# Side-chain swaps in a minibinder against MsrB

The binder covers a surface of peptide methionine sulfoxide reductase MsrB made of β-strands and their neighbouring loops. This patch mixes aromatic rings, sulfur-containing side chains, charged groups and exposed backbone. The binder itself is a helical miniprotein of 82 residues.

Target sequence: MEKIRKSEEEWKAQLTPEEYHVLREAGTERPFTGEYTDTRTVGVYRCRACGTELFRSEAKFDSHCGWPSFFAPAESEAVVLLEDRSHGMARTEVRCATCDSHLGHVFEGEGYPTPTDQRYCINSISLTLEPAEG

Starting binder sequence: DRRIRELDRQLKAAYEKGDPQKALEAYQALPKALRKQYQDEIREFREEHGEGGDEELFQKLLDKIKRRFRRFLGPYRLYLHR

All structures and binding outcomes here are computed, not measured. Each variant is compared with its parent, the best design up to that point.

## 1. P31R

Q: Binder Pro31, in helix 2, rests against target Glu110 and Tyr112. What does P31R do?

A: Predicted binding is reduced, and proline stays. The variant cannot be placed reliably on the target, so its contacts are unknown. A compact ring may fit against this loop better than a long, charged chain.

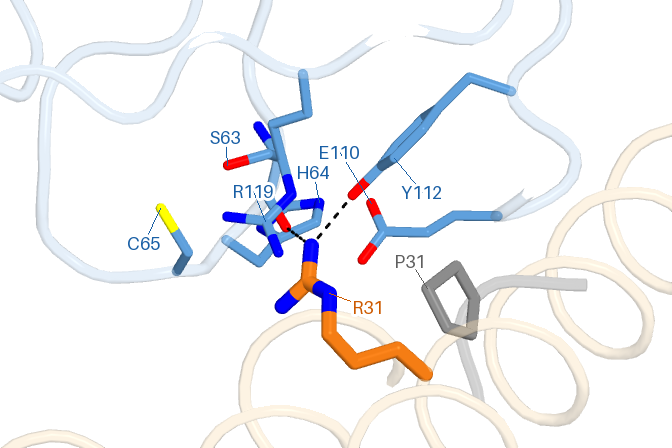
P31R with target Glu110 and Tyr112; in the close-ups, the old side chain is gray, the new one orange and target residues blue. Dashes in these pictures mark polar contacts in a single prediction; the text follows the consensus of the predictions, so the two can differ.

## 2. R82H

Q: The binder's terminal Arg82 lies against target His87. How does R82H fare?

A: It is a much poorer predicted binder and is dropped. No dependable bound structure emerges. Possibly a short, rigid ring cannot settle where a flexible chain does.

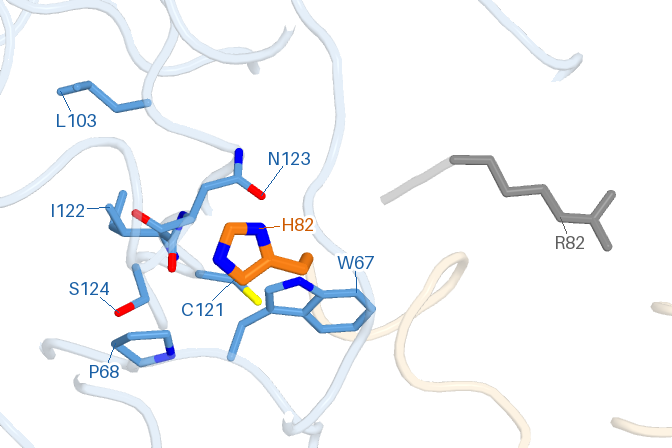
R82H overlaid on the parent's pose, with target Trp67, Cys121 and Asn123.

## 3. Q28Y

Q: Binder Gln28, in helix 2, touches target Glu110 and hydrogen-bonds to it. What follows from Q28Y?

A: Predicted binding is greatly reduced, so glutamine remains. The variant's placement is uncertain, but a bulky ring probably cannot reproduce the fit of glutamine's slender amide.

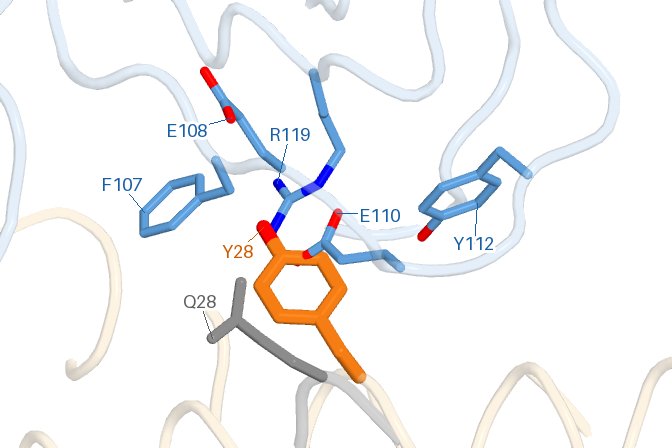
Q28Y superimposed on the parent's pose, near target Phe107, Glu108 and Glu110.

## 4. L24Y

Q: Binder Leu24, in helix 2, nestles against target Met89, Arg91 and Phe107. What is the effect of L24Y?

A: The variant is predicted to bind far more weakly, and the parent stands. There is no trustworthy model of its contacts. This largely nonpolar spot may have room for leucine but not for a longer ring with a polar tip.

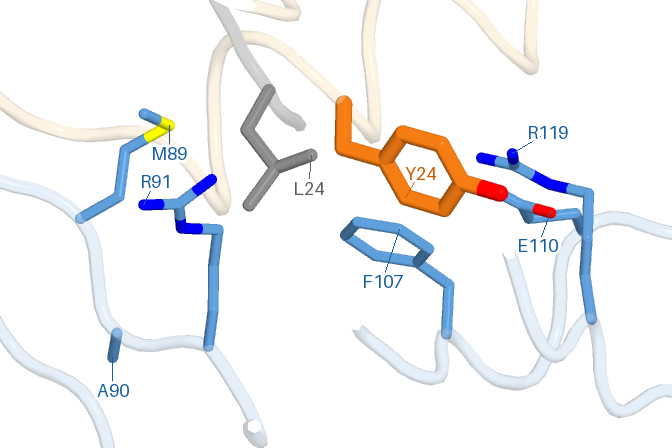
L24Y laid onto the parent's pose, among target Met89, Arg91 and Phe107.

## 5. Q28R

Q: Binder Gln28 hydrogen-bonds to the acidic target Glu110. What happens when Q28R puts a positive charge there?

A: Predicted binding is sharply reduced, and the swap is discarded. Although arginine could in principle pair with glutamate, no convincing complex results. Together with Q28Y, this suggests that glutamine's size and hydrogen-bond geometry matter here.

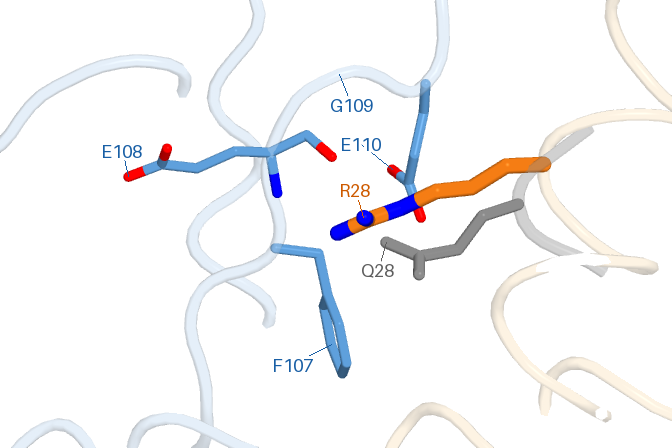
Q28R set on the parent's pose, beside target Phe107, Glu108 and Glu110.

## 6. Y38E

Q: Binder Tyr38, in helix 2, makes no consistent contact with the target. How does Y38E compare?

A: Predicted binding is greatly improved, and this variant becomes the parent. Glu38 has no consistent target contact either, though elsewhere binder Arg77 now meets target Cys65. The contacts do not readily explain so large a gain; an indirect effect on the binder's fold or charge balance is possible.

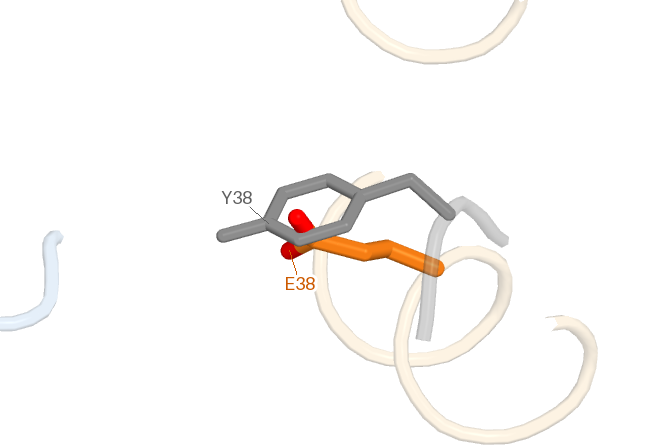
Y38E, with no target residue near enough to be drawn.

## 7. R77E+L80I

Q: In binder helix 3, Arg77 lies on target Phe32, Cys65 and Trp67, while the backbone of binder Leu80 hydrogen-bonds to target Arg91. What does R77E+L80I do?

A: The pair gives a better predicted binder, and both swaps are carried forward. Glu77 keeps arginine's partners, reaches target Pro31 and hydrogen-bonds to the backbone of target Gly66. Ile80 retains its backbone bond and adds contact with target Phe107, while binder Leu78 loses touch with target Trp67. A carboxylate suits a backbone NH, and a branched hydrocarbon suits an aromatic ring, so either swap or both could be responsible.

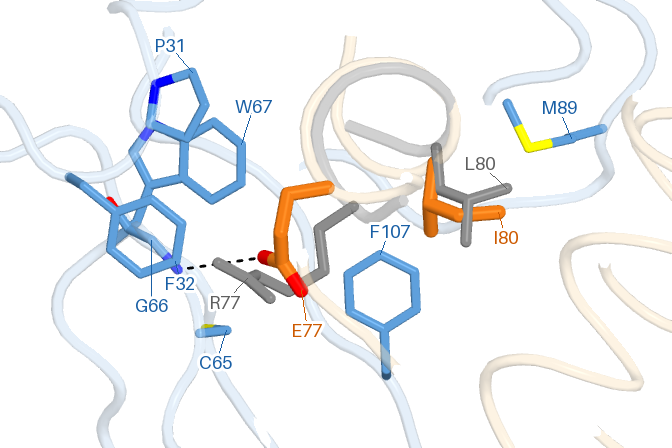
R77E+L80I with target Pro31, Phe32, Cys65, Gly66, Trp67 and Phe107.

## 8. Q28Y

Q: In the current parent, binder Gln28 touches target Phe107 and Glu110, and hydrogen-bonds to Glu110 and the Glu108 backbone. How does Q28Y fare in this setting?

A: It is predicted to bind much more weakly and is not kept. Tyr28 preserves the packing and the bond to Glu108, but not the bond to Glu110. Binder Pro31 and Lys32 also lose their links to target Glu110, and binder Ile80 parts from target Phe107. The ring seems to unsettle the fit well beyond its own position.

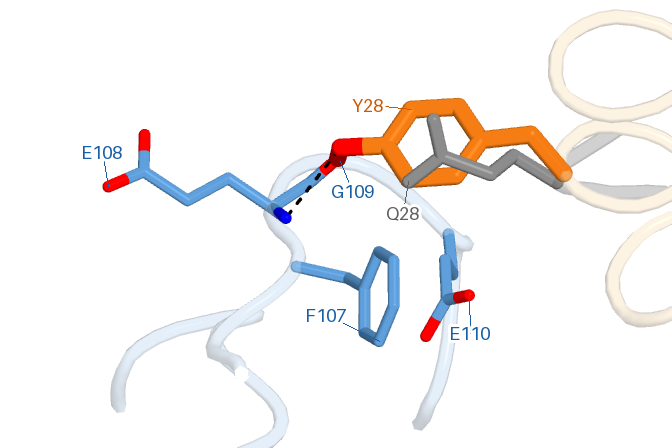
Q28Y beside target Phe107, Glu108, Gly109 and Glu110.

## 9. K32N

Q: Binder Lys32, in helix 2, shares a backbone-to-backbone hydrogen bond with target Glu110. What comes of K32N?

A: Predicted binding is essentially unchanged, and the parent keeps lysine. Asn32 makes the same bond, presumably because a main-chain interaction does not require lysine's length or charge.

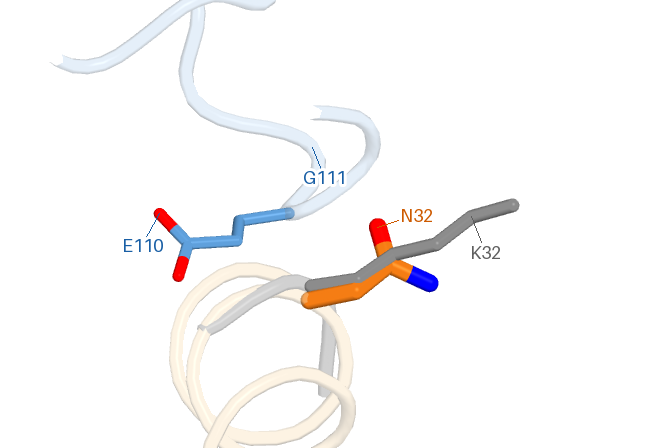
K32N next to target Glu110 and Gly111.

## 10. K66R

Q: Binder Lys66, in helix 3, only grazes target Asp38 and His64. What does K66R do?

A: The variant is predicted to bind about as well as the parent, which is retained. Arg66 forms a salt bridge with target Asp62 but also comes near the positive target Arg40. The attraction and repulsion may offset each other.

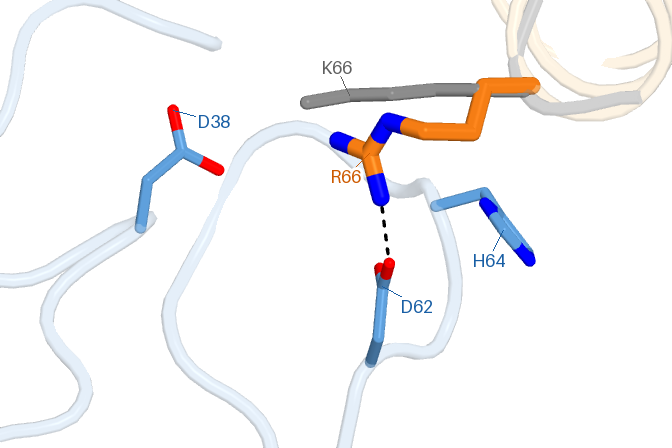
K66R with target Asp38, Asp62 and His64.

## 11. H81L

Q: Binder His81, at the end of helix 3, sits against target Trp67, Phe107 and Cys121. It hydrogen-bonds to target Arg119 and, through its backbone, to target Thr28. How does H81L compare?

A: It is a poorer predicted binder, so histidine stays. Leu81 keeps the packing and the backbone bond but loses the bond to Arg119, and binder Glu77 slips away from target Pro31. Nonpolar bulk apparently cannot replace a ring that also hydrogen-bonds.

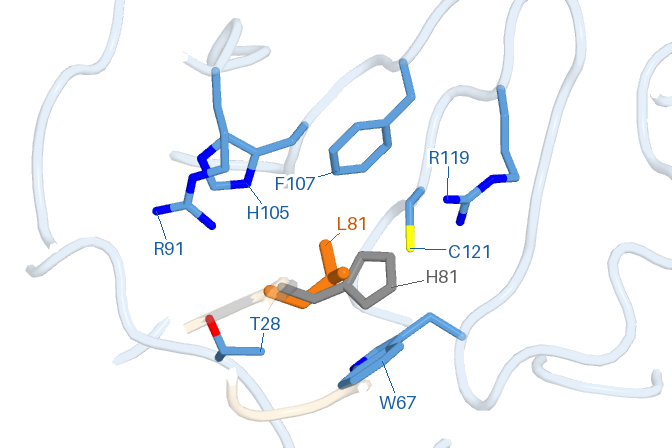
H81L among target Thr28, Trp67, Phe107, Arg119 and Cys121.

## 12. F69Y

Q: Binder Phe69, in helix 3, leans on target His64. What happens when F69Y adds a hydroxyl?

A: Predicted binding is improved, making this the new parent. Tyr69 still leans on His64 and gains no new partner, so the contacts leave the improvement unexplained. The hydroxyl may simply suit polar surroundings.

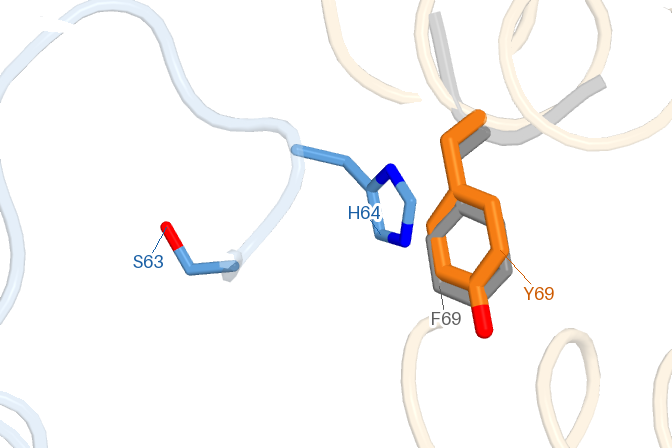
F69Y beside target Ser63 and His64.

## 13. L24S+K66M

Q: Binder Leu24 now contacts target Met89 and Phe107, while binder Lys66 just brushes target His64. What is the result of L24S+K66M?

A: Predicted binding is greatly reduced, and neither swap is kept. The complex is too uncertain to assign contacts. Small, polar serine plausibly gives up leucine's hydrophobic packing, but the effects of the two swaps cannot be separated.

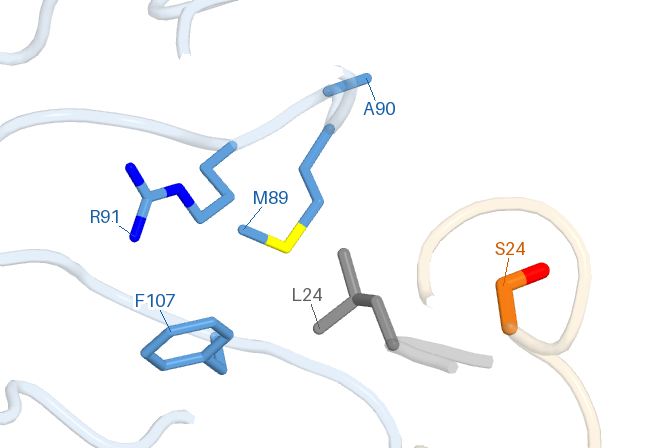
L24S overlaid on the parent's pose, with target Met89, Arg91 and Phe107.

## 14. R82K

Q: In this parent, binder Arg82 touches and hydrogen-bonds to target His87, and its backbone bonds to target Arg91. What does R82K do?

A: Predicted binding stays about level, and arginine remains. Lys82 keeps the packing and backbone bond without the hydrogen bond to His87, which suggests that the lost bond contributes little.

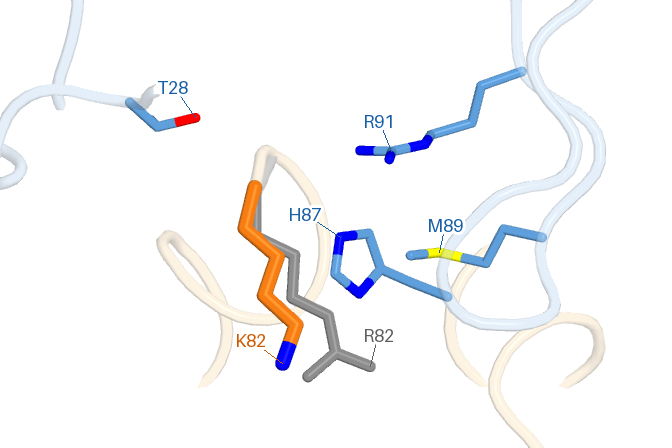
R82K near target His87, Met89 and Arg91.

## 15. R82E

Q: R82E reverses the charge of binder Arg82, next to target His87 and Arg91. How does it fare?

A: It is neither a better nor a poorer predicted binder, so the parent stands. Like lysine, Glu82 lies against His87 and bonds to Arg91 through its backbone. Flexibility may matter more than charge here, which would fit the loss with histidine in an earlier parent.

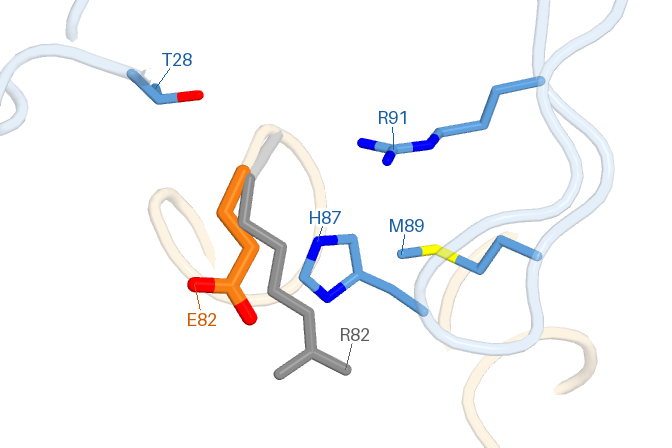
R82E near target His87, Met89 and Arg91.

## 16. R35E

Q: Binder Arg35, in helix 2, rests on target Pro113. What follows from R35E?

A: Predicted binding is about the same, and the swap is not adopted. Glu35 also rests on Pro113, and binder Gln28 picks up a contact with target Phe107 that this parent lacks. The proline probably meets the carbon portion of either side chain, whatever its charge.

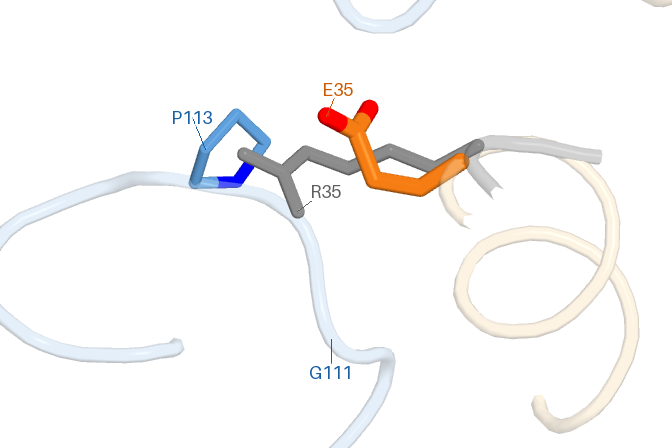
R35E with target Gly111 and Pro113.

## 17. K32D

Q: The main chain of binder Lys32 hydrogen-bonds to that of target Glu110. What is the effect of K32D?

A: The variant is predicted to bind far more weakly and is set aside. Its bound position cannot be established with confidence. Since the similarly sized but neutral asparagine is tolerated, repulsion between Asp32 and target Glu110 is a likely cause.

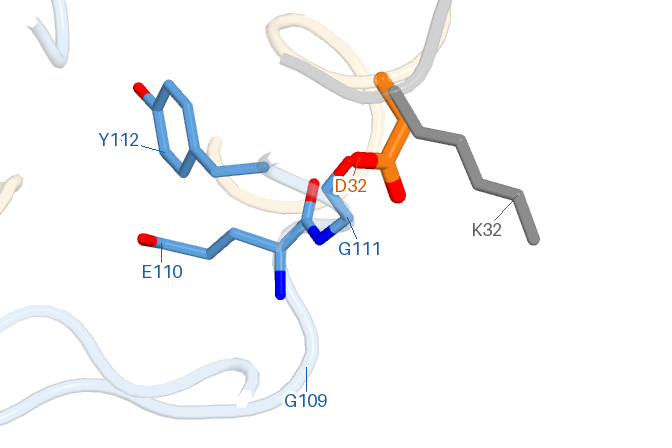
K32D superimposed on the parent's pose, beside target Glu110, Gly111 and Tyr112.

## 18. R35V

Q: Binder Arg35 lays its long, charged chain on target Pro113. How does R35V compare?

A: This variant is predicted to bind more tightly and is kept. Val35 contacts both Tyr112 and Pro113 of the target, and binder Gln28 touches target Phe107. That last contact also appears with R35E, to no benefit, so valine's nonpolar fit against the two rings is the likelier explanation.

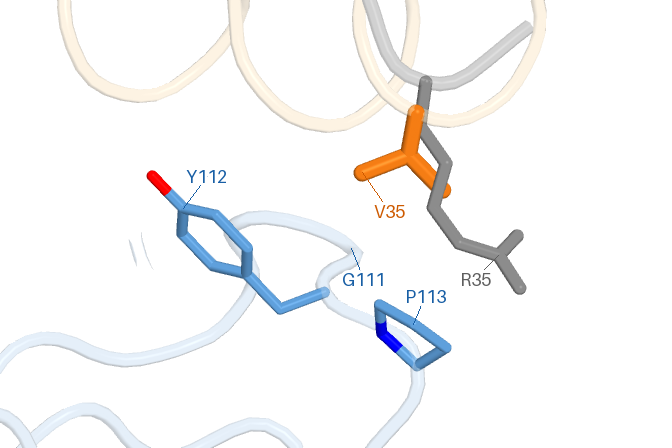
R35V with target Gly111, Tyr112 and Pro113.

## The best design

The top-ranked variant carries R35V+Y38E+F69Y+R77E+L80I. It is a far better predicted binder than the starting design, and its interface is modelled with confidence.

Final binder sequence: DRRIRELDRQLKAAYEKGDPQKALEAYQALPKALVKQEQDEIREFREEHGEGGDEELFQKLLDKIKRRYRRFLGPYELYIHR

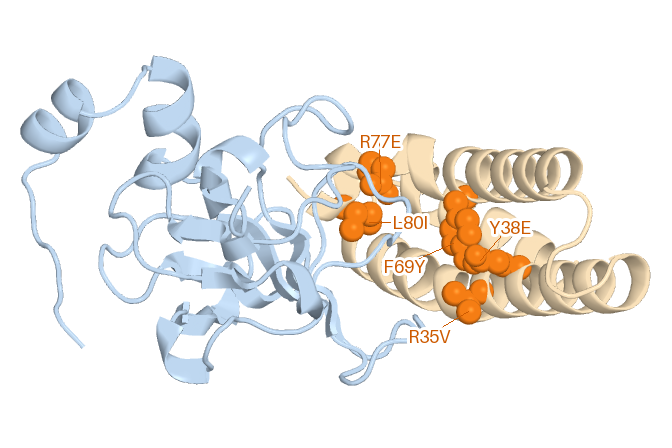
The whole final complex, with the target in pale blue, the binder in pale orange and side chains that differ from the start as orange spheres.

## What this target wants from a binder

Along binder helix 2, the predictions favor modestly sized side chains that fit closely. Leu24 covers target Met89 and Phe107, while Gln28 hydrogen-bonds to target Glu110 and the Glu108 backbone. Binder Pro31 and Val35 supply compact, nonpolar surfaces for the target loop from Glu110 to Pro113. Binder position 32 bonds through its backbone and accepts lysine or asparagine.

Along helix 3, they favor packing combined with polar groups. Binder His81 meets target Trp67, Phe107 and Cys121 while bonding to Arg119, and binder Tyr69 lies on target His64. Binder Glu77 and Ile80 are favored as a pair, reaching the target's Gly66 backbone and Phe107 respectively. Binder position 82 accepts flexible side chains of either charge, and position 66 takes lysine or arginine. Away from direct contact, glutamate is strongly preferred to tyrosine at binder position 38, for reasons that remain unclear.

In the binder, the predictions argue against tyrosine at 24, tyrosine or arginine at 28, arginine at 31, aspartate at 32, leucine at 81, histidine at 82 and the combination L24S+K66M.